Interviewer: The target is an S23 ribosomal protein from Pseudomonadota, possibly just one domain of it.

Target sequence: MSRSLQRKPEKITDLLIRQKVEDMIDYGYIALRQFPKSERHVLSAEIRQCMWSILRCVIKCNLARDKRAALLQLDVELNVLRSFLRRAMQYQFLQFKKFEHWSKLNDEIGRMIGGWIKSQSQASRGVR

Starting design, a minibinder of 63 residues: DEDDEEELERAFKLVQKIFKLLFEYGDDEEVDRAFAELGDMTVPELEKLLAQLKKKYKKKKKR

Predicted starting complex, target first:
């Protein structure tokens, strides 16, 4: 692992978004227990994989010198998760109250991603 | 800074509380500004901001 990939010490806000993602994943696993067993290896698996991909993207953002590509991937994966959750709710695999809470967690993460993207554009422009 | 492990932990907890209020009562511009700025604040600055936000939002409790 190259140490030159780290630019600055981890910021507290970097730790916050990771914690929020981990909290969302914890909730997601609780909510997924209610899915039909037949979906364990189908939609439930897709949702689990998507949630872990989101965490991997956060970690990539923390390690990357230029975070823009990783942040865009993170944003894409979050929107993929939102789409899966709408489908789960539409197919009645997910109760509306759980869909609502899980979506609120994802919205908070999305707002932080937006702020993270904006904060990086100034730093990224300064690097040659 | 790594002067005090407890100090870092205190700062993190303050940031968590601040964002909880911002997500509940704040708009996107407030969240964006916080994400850009809070990582560079000292514990006293974070404490002051949290107190200000608590005062600002006490009369706007909607949930």
């Amino acid at each position: 692992m190259s140490r030159s990939l780290q630019r600055k010490p981890e910021k507290i806000t970097d730790l916050l978004i990771r914690q929020k993602v981990e909290d969302m994943i914890d909730y997601g696993y609780i909510a997924l227990r209610q899915f039909p067993k037949s979906e364990r290896h189908v939609l439930s698996a897709e949702i689990r994989q998507c949630m872990w991909s989101i965490l991997r993207c956060v970690i990539k953002c923390n390690l990357a010198r230029d975070k823009r590509a990783a942040l865009l991937q993170l944003d894409v994966e979050l929107n993929v998760l939102r789409s899966f959750l709408r489908r789960a709710m539409q197919y009645q695999f997910l109760q509306f109250k759980k869909f609502e809470h899980w979506s609120k967690l994802n919205d908070e993460i999305g707002r932080m991603i937006g702020g993270w993207i904006k904060s990086q554009s100034q730093a990224s422009r300064g690097v040659r | 800074d790594e002067d005090d492990e407890e100090e870092l932990e205190r700062a993190f907890k303050l940031v968590q509380k601040i964002f909880k209020l911002l997500f509940e009562y704040g708009d996107d511009e407030e969240v964006d500004r916080a994400f850009a700025e809070l990582g560079d604040m000292t514990v006293p600055e974070l404490e002051k901001l949290l107190a200000q936000l608590k005062k600002k939002y006490k009369k706007k409790k909607k949930r």

How does the design sit?

Designer: Two helices lie against the target. The first lays Leu8, Phe12, Val15, Gln16 and Phe19 along the target's stretch from Ile12 to Gln19, and Phe23 against its Met112. The connecting loop hydrogen-bonds to target Arg111. The second helix sets Phe35 among target Thr13, Met112, Gly115 and Trp116. All structures and binding outcomes here are model predictions, and experiments might show otherwise.

Interviewer: That design is our baseline. The first trial makes the binder replacements Val15→Ser and Phe23→Thr. Val15 touches target Ile12, and Phe23 lies against Glu108, Arg111 and Met112. Briefly, what happens to binding?

Designer: The prediction is that it suffers badly, and no reliable pose emerges. Both replacements put small polar groups where nonpolar ones cover the target, so lost hydrophobic contact is a likely cause.

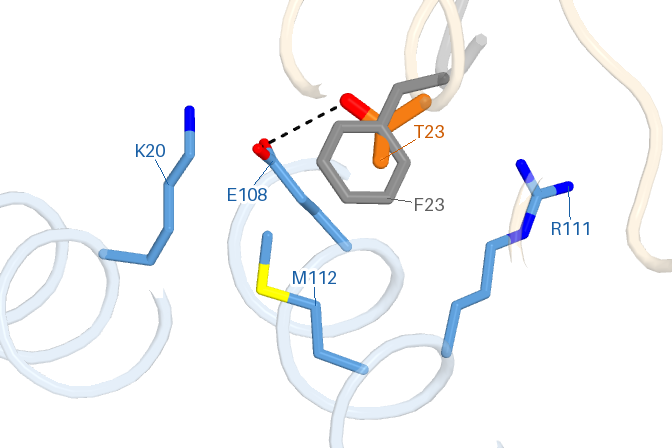
Binder Phe23→Thr near target Glu108, Arg111 and Met112, with the old side chain gray, the new one orange and target residues blue. Each close-up shows one of several predicted models, with close polar atoms joined by dashes; some don't hold up in repeat predictions, and the text doesn't count them.

Interviewer: Next come Gln16→Met and Phe35→Asn. Gln16 rests on target Leu16, and Phe35 meets Thr13, Met112, Gly115 and Trp116. In deciding what to keep, should we expect worse binding than the baseline?

Designer: Yes, far worse, with no dependable placement. Asparagine probably cannot fill the broad space under the ring, though the methionine may contribute too.

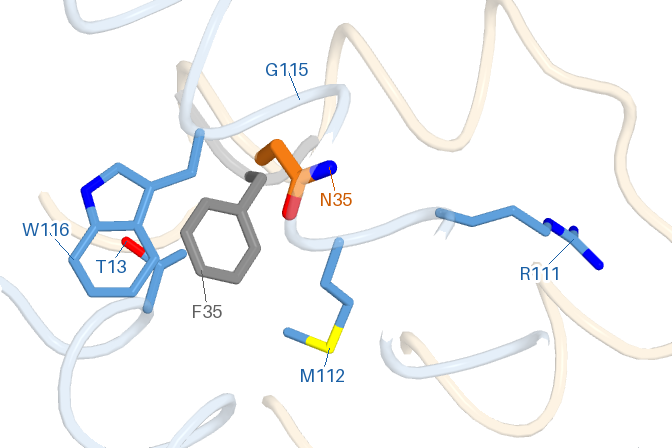
Binder Phe35→Asn with target Thr13, Met112, Gly115 and Trp116.

Interviewer: Take Asp28→Glu with Ala36→Met. Asp28 forms a salt bridge with target Arg111, and Ala36 just grazes Ser119. Does predicted binding go down?

Designer: Yes, it goes down. Glu28 pairs with target Lys118 instead, while Met36 lies against Lys118 and Ser119. The longer acid keeps its charge but changes partner, and the new contacts may not repay the lost bridge to Arg111.

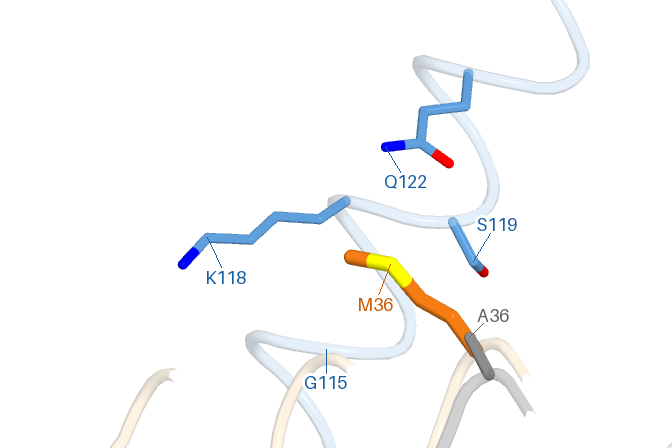
Binder Ala36→Met with target Gly115, Lys118, Ser119 and Gln122.

Interviewer: Now Phe19→Leu and Asp28→Trp. Phe19 covers target Leu16, and Asp28 has that bridge to Arg111. Would this variant bind less well?

Designer: Yes, much less well by prediction, and its position is uncertain. Tryptophan cannot supply the negative charge, and leucine offers less surface than phenylalanine. Either could be responsible.

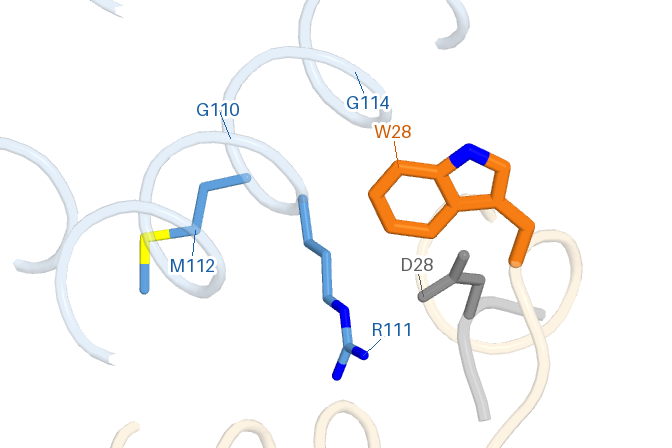
Binder Asp28→Trp with target Gly110, Arg111, Met112 and Gly114.

Interviewer: Leu22→Met comes with Ala34→Gln. Leu22 only brushes target Arg111, as Ala34 does Thr13. Is the variant worth pursuing?

Designer: No, it is expected to bind far worse, with no trustworthy pose. Such faint contacts don't explain that. These residues may help the binder's own helices fit together.

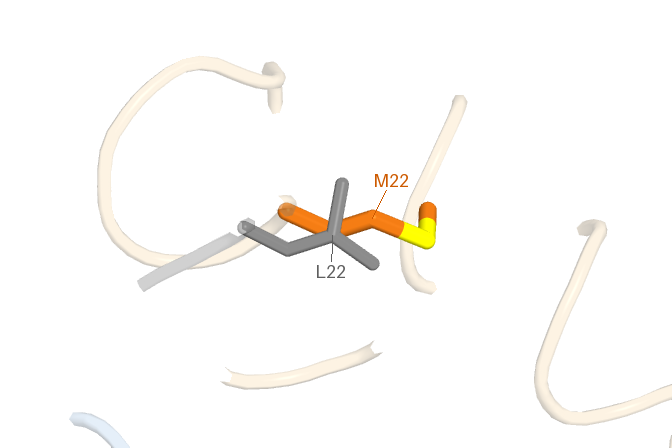
Binder Leu22→Met, with no target residue close enough to draw.

Interviewer: What about Leu22→Trp with Asp40→Arg? Leu22 is at the fringe of target Arg111, and Asp40 hardly reaches Lys11. What is the net effect?

Designer: A large predicted loss, without a settled pose. Arginine brings a positive charge near the target's lysine, and tryptophan might crowd the binder's fold, but the two effects can't be separated.

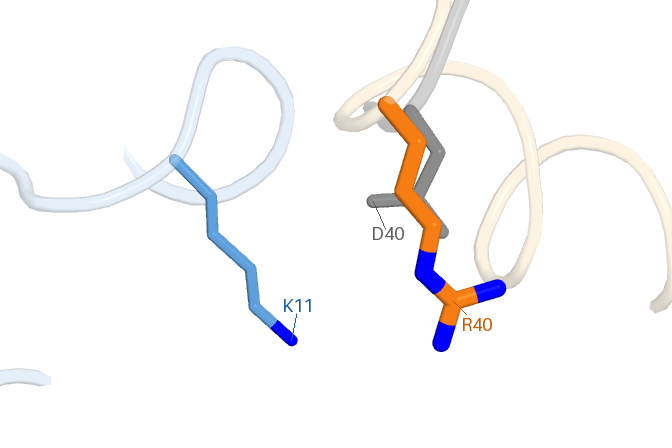
Binder Asp40→Arg with target Lys11.

Interviewer: Then Phe19→Ile and Phe35→Tyr. The first ring sits on target Leu16, the second among Thr13, Met112, Gly115 and Trp116. In brief, the effect on binding?

Designer: Severely impaired in the model, with no convincing placement. Tyrosine keeps its ring, whereas isoleucine is shorter, branches near the backbone and may cover Leu16 poorly. This pair alone cannot assign the blame.

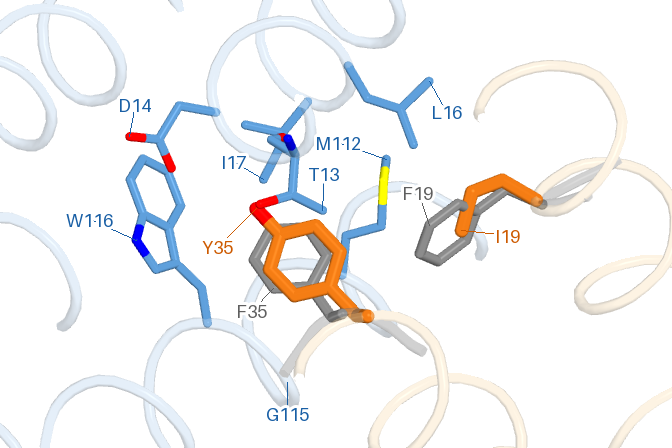
Binder Phe35→Tyr and Phe19→Ile, laid onto the earlier design's pose, with target Thr13, Leu16, Ile17, Met112 and Trp116.

Interviewer: Consider Phe23→Leu with Gly26→Tyr. Phe23 contacts target Glu108, Arg111 and Met112, and the backbone of Gly26 hydrogen-bonds to Arg111. Should this one rank below the baseline for binding?

Designer: Yes, it is predicted to be worse, and its pose is unreliable. Glycine allows backbone angles that other residues resist, so tyrosine may distort the loop. Leucine also gives up a flat aromatic face.

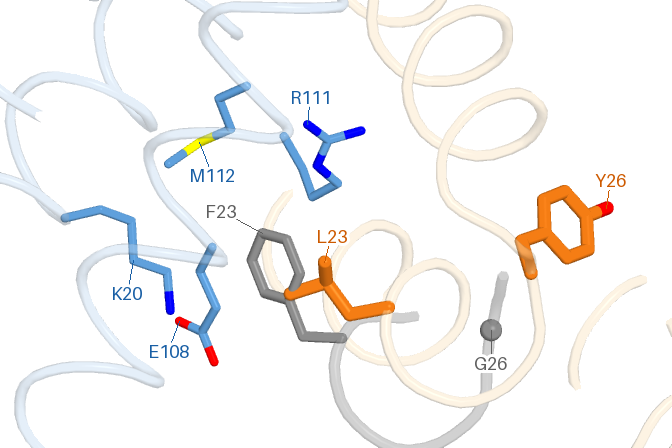
Binder Phe23→Leu and Gly26→Tyr with target Lys20, Glu108, Arg111 and Met112.

Interviewer: Now Phe19→Asn and Phe35→Leu, replacing the ring on target Leu16 and the ring beside Met112 and Trp116. Does binding drop?

Designer: Yes, computed binding drops steeply, and no pose is credible. Removing both rings probably leaves too little nonpolar surface against either target helix.

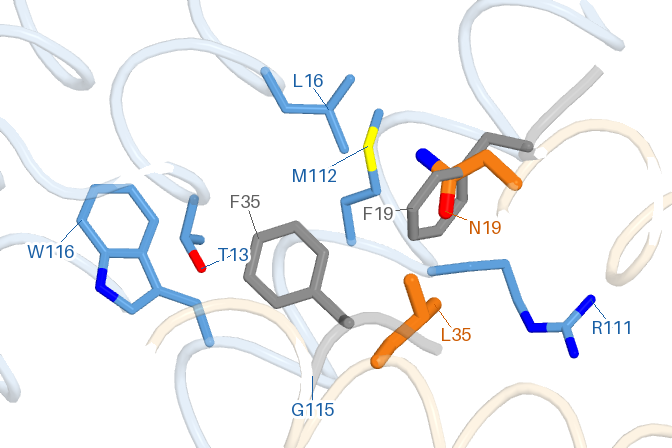
Binder Phe35→Leu and Phe19→Asn with target Thr13, Leu16, Met112 and Trp116.

Interviewer: Next are Leu22→Ile and Glu24→Tyr. Leu22 skims target Arg111, and Glu24 forms a salt bridge with Lys104. Would the variant bind less well?

Designer: Yes, far less well in the prediction, which cannot place it firmly. Tyrosine removes the charge for that bridge, and isoleucine's different branching may disturb the binder's own packing.

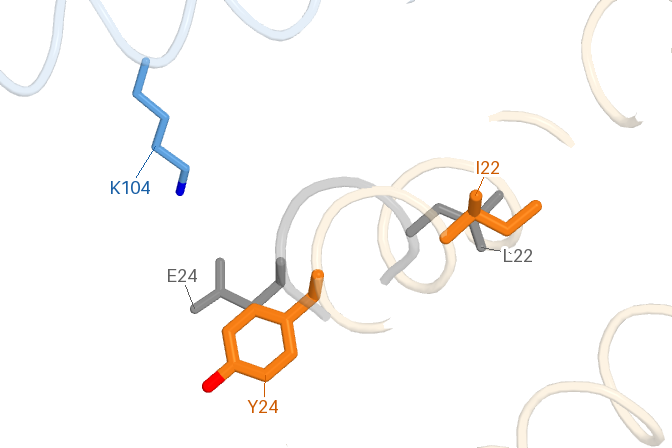
Binder Leu22→Ile and Glu24→Tyr with target Lys104.

Interviewer: Here are Phe12→Leu and Phe23→Trp. Phe12 spans target Ile12, Leu15, Leu16 and Gln19, while Phe23 meets Glu108, Arg111 and Met112. Is this worth taking further?

Designer: No, modelled binding is much worse and the pose is in doubt. Leucine may be too small to span its patch, or tryptophan too large for its site.

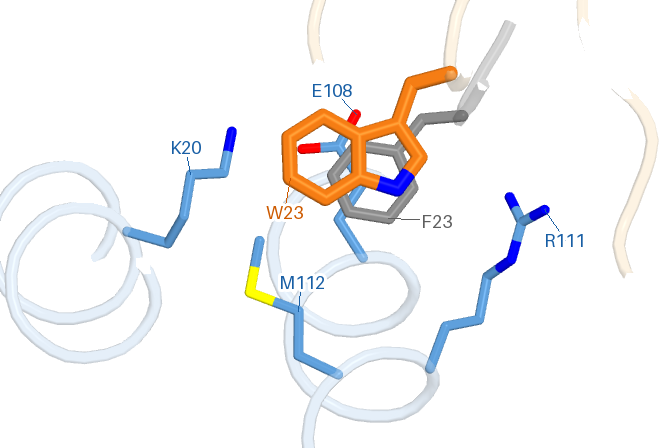
Binder Phe23→Trp with target Lys20, Glu108, Arg111 and Met112.

Interviewer: Suppose we make Phe12→Ser and Phe35→Ser, at the ring over target Ile12, Leu15 and Leu16 and the ring beside Met112 and Trp116. What is the net result?

Designer: A heavy loss in predicted binding, with no clear pose. Serine is tiny and polar, so both hydrophobic patches presumably lose their cover.

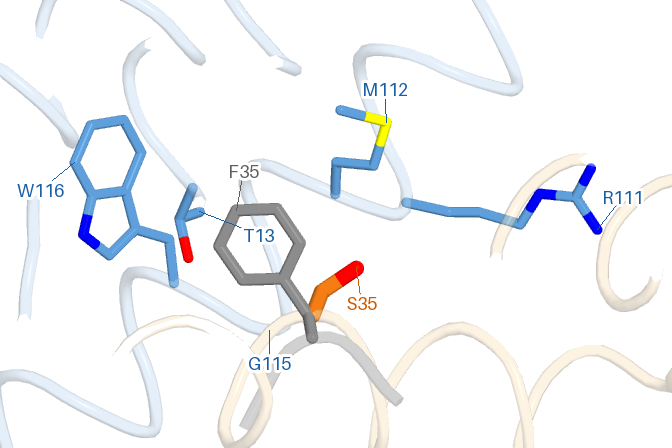
Binder Phe35→Ser with target Thr13, Met112, Gly115 and Trp116.

Interviewer: Leu22→Met returns, now with Arg63→Thr. Leu22 grazes target Arg111, and Arg63, at the binder's tail, has no lasting target contact. Briefly, how does binding respond?

Designer: It is predicted to weaken. Met22 still grazes Arg111 and Thr63 stays free, so the contacts offer no explanation. The loss is smaller than when Met22 accompanies Gln34, which suggests the glutamine adds harm there.

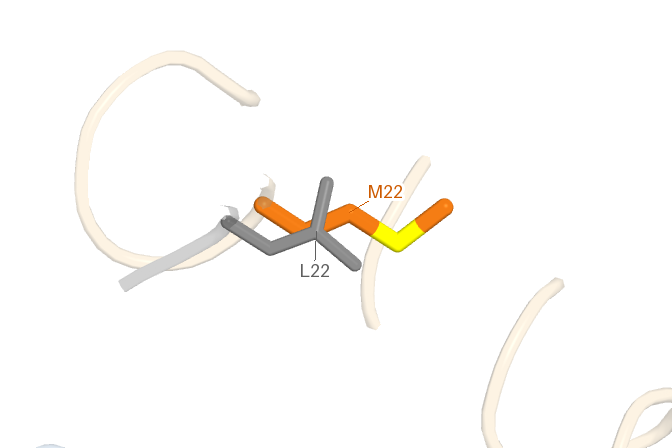
Binder Leu22→Met, without any target residue near enough to show.

Interviewer: Now Asp28→Ser and Arg63→Glu. Asp28 pairs with target Arg111, and Arg63 has no regular partner. If we're choosing what to keep, should this bind worse than the baseline?

Designer: Yes, far worse by prediction, with no secure placement. Losing the salt bridge is the likelier cause, since every variant that replaces Asp28 does worse, though the tail's charge reversal is not ruled out.

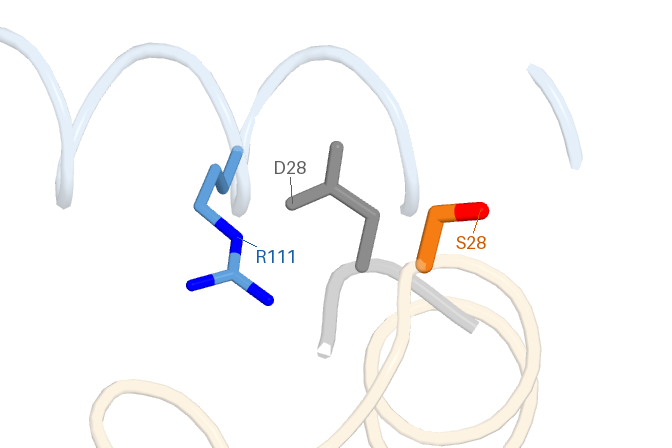
Binder Asp28→Ser with target Arg111.

Interviewer: Take Asp32→Gln with Phe35→Tyr. Asp32 lies against target Lys118 and forms a salt bridge with it. Phe35 contacts Thr13, Met112, Gly115 and Trp116. Does binding go down?

Designer: No, predicted binding rises greatly, and this becomes the baseline. Tyr35 keeps the ring's contacts, reaches target Ile17 and hydrogen-bonds to the backbone of Thr13. Gln32 settles over target Gly114 and Gly115 and hydrogen-bonds to Lys118. Elsewhere, binder Val15 gains contact with Leu16, Ala36 with Ser119, and Asp40 forms a salt bridge with Lys11.

The hydroxyl probably anchors a ring that already fits, while the glycines leave room for glutamine to lie close. Neither earns the credit alone. Since Tyr35 also appears in the losing variant with Ile19, that loss may stem from the isoleucine, or tyrosine may need Gln32.

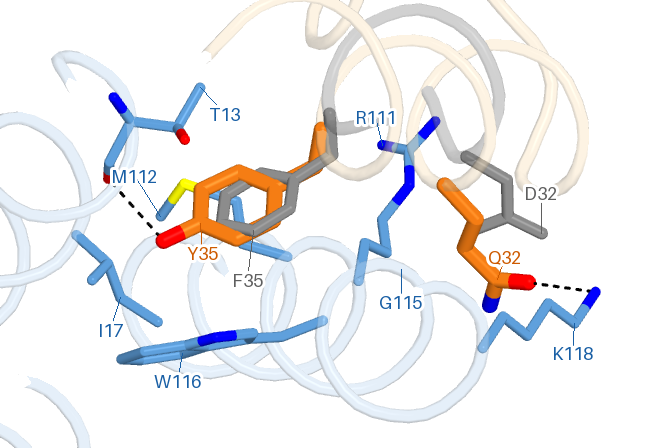
Binder Phe35→Tyr and Asp32→Gln with target Thr13, Ile17, Met112, Gly115, Trp116 and Lys118.

Interviewer: On that baseline come Phe12→Tyr and Val15→Ala. Phe12 covers target Ile12, Leu15, Leu16 and Gln19, and Val15 touches Ile12 and Leu16. Would this bind less well?

Designer: Yes, it is expected to bind less well. Tyr12 retains only Leu15 and Leu16, and Ala15 only Ile12. Binder Leu8 also loses Ile12, and Gln32 loses its hydrogen bond to Lys118. The added hydroxyl finds no hydrogen bond on the target and may displace the ring.

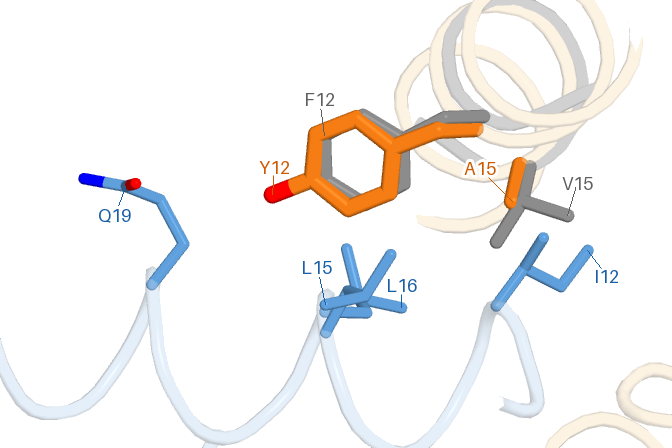
Binder Phe12→Tyr and Val15→Ala with target Ile12, Leu15, Leu16 and Gln19.

Interviewer: Next is Leu8→Tyr, again with Val15→Ala. Leu8 rests on target Ile12, and Val15 on Ile12 and Leu16. Is this variant worth pursuing?

Designer: Yes, it is predicted to bind better, and both replacements enter the baseline. Tyr8 lies against target Ile12 and Leu15 and hydrogen-bonds to the backbone of Glu10, while Ala15 hardly reaches Ile12. Tyrosine's longer reach probably drives the gain, though it isn't tested alone. Ala15 features in both this trial and the previous one, which points to Tyr12 as the trouble there.

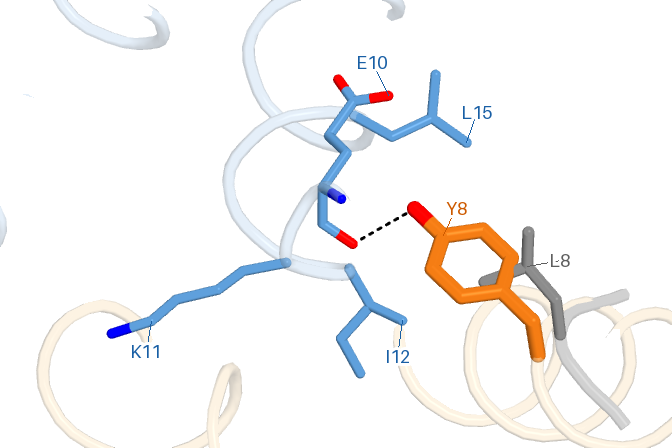
Binder Leu8→Tyr with target Glu10, Lys11, Ile12 and Leu15.

Interviewer: Then Phe12→His and Val31→Trp. Phe12 still spans target Ile12, Leu15, Leu16 and Gln19, and Val31 leans on Arg111. What is the net effect?

Designer: A large computed loss, with no reliable pose. Histidine is smaller and more polar than this greasy patch seems to suit, and tryptophan may crowd Arg111.

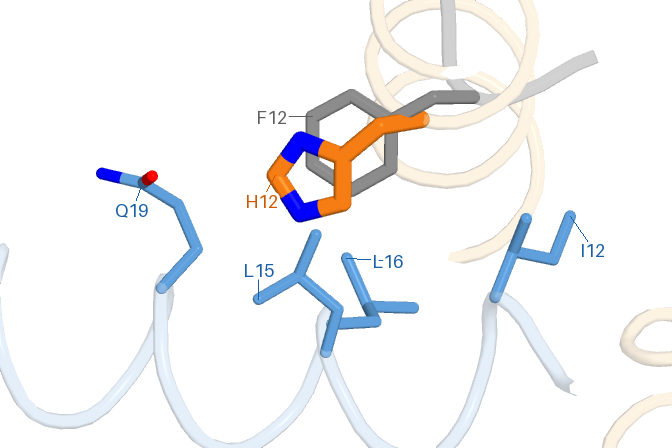
Binder Phe12→His with target Ile12, Leu15, Leu16 and Gln19.

Interviewer: Which design comes out best overall?

Designer: The one carrying Leu8→Tyr, Val15→Ala, Asp32→Gln and Phe35→Tyr. It is predicted to bind far better than the start, and its interface is modelled with confidence.

Final sequence: DEDDEEEYERAFKLAQKIFKLLFEYGDDEEVQRAYAELGDMTVPELEKLLAQLKKKYKKKKKR

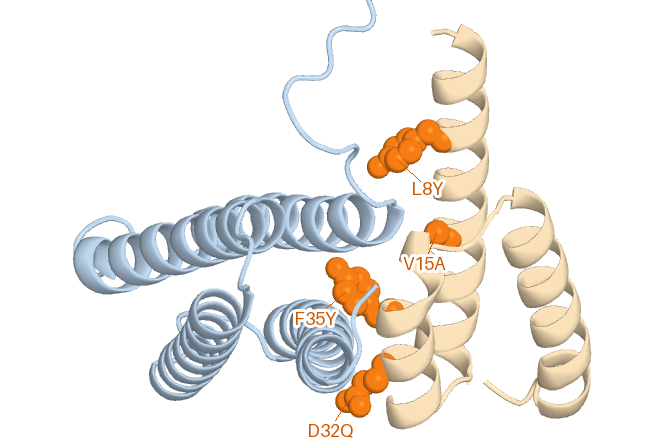
The whole final complex, with the target pale blue, the binder pale orange and side chains that differ from the start as orange spheres.

Interviewer: So what does this target want from a binder?

Designer: The predictions favor aromatic rings on its nonpolar patches: binder Phe12 across target Ile12, Leu15 and Leu16, Phe19 on Leu16, and Phe23 on Met112. They favor tyrosine at binder positions 8 and 35, where the ring packs and a hydrogen bond reaches the target's backbone, at Glu10 and Thr13 respectively.

Around target Arg111, they favor keeping the binder's Gly26 and Asp27 loop, the short acid Asp28 and the compact Val31. Binder Gln32 suits the target's glycines, Asp40 complements Lys11, and position 15 can be small.

They argue against shrinking the rings, making position 12 more polar, adding bulk around Arg111, or treating Leu22 as expendable because it has so little target contact. All replacements come in pairs, so each preference for a single position remains an inference.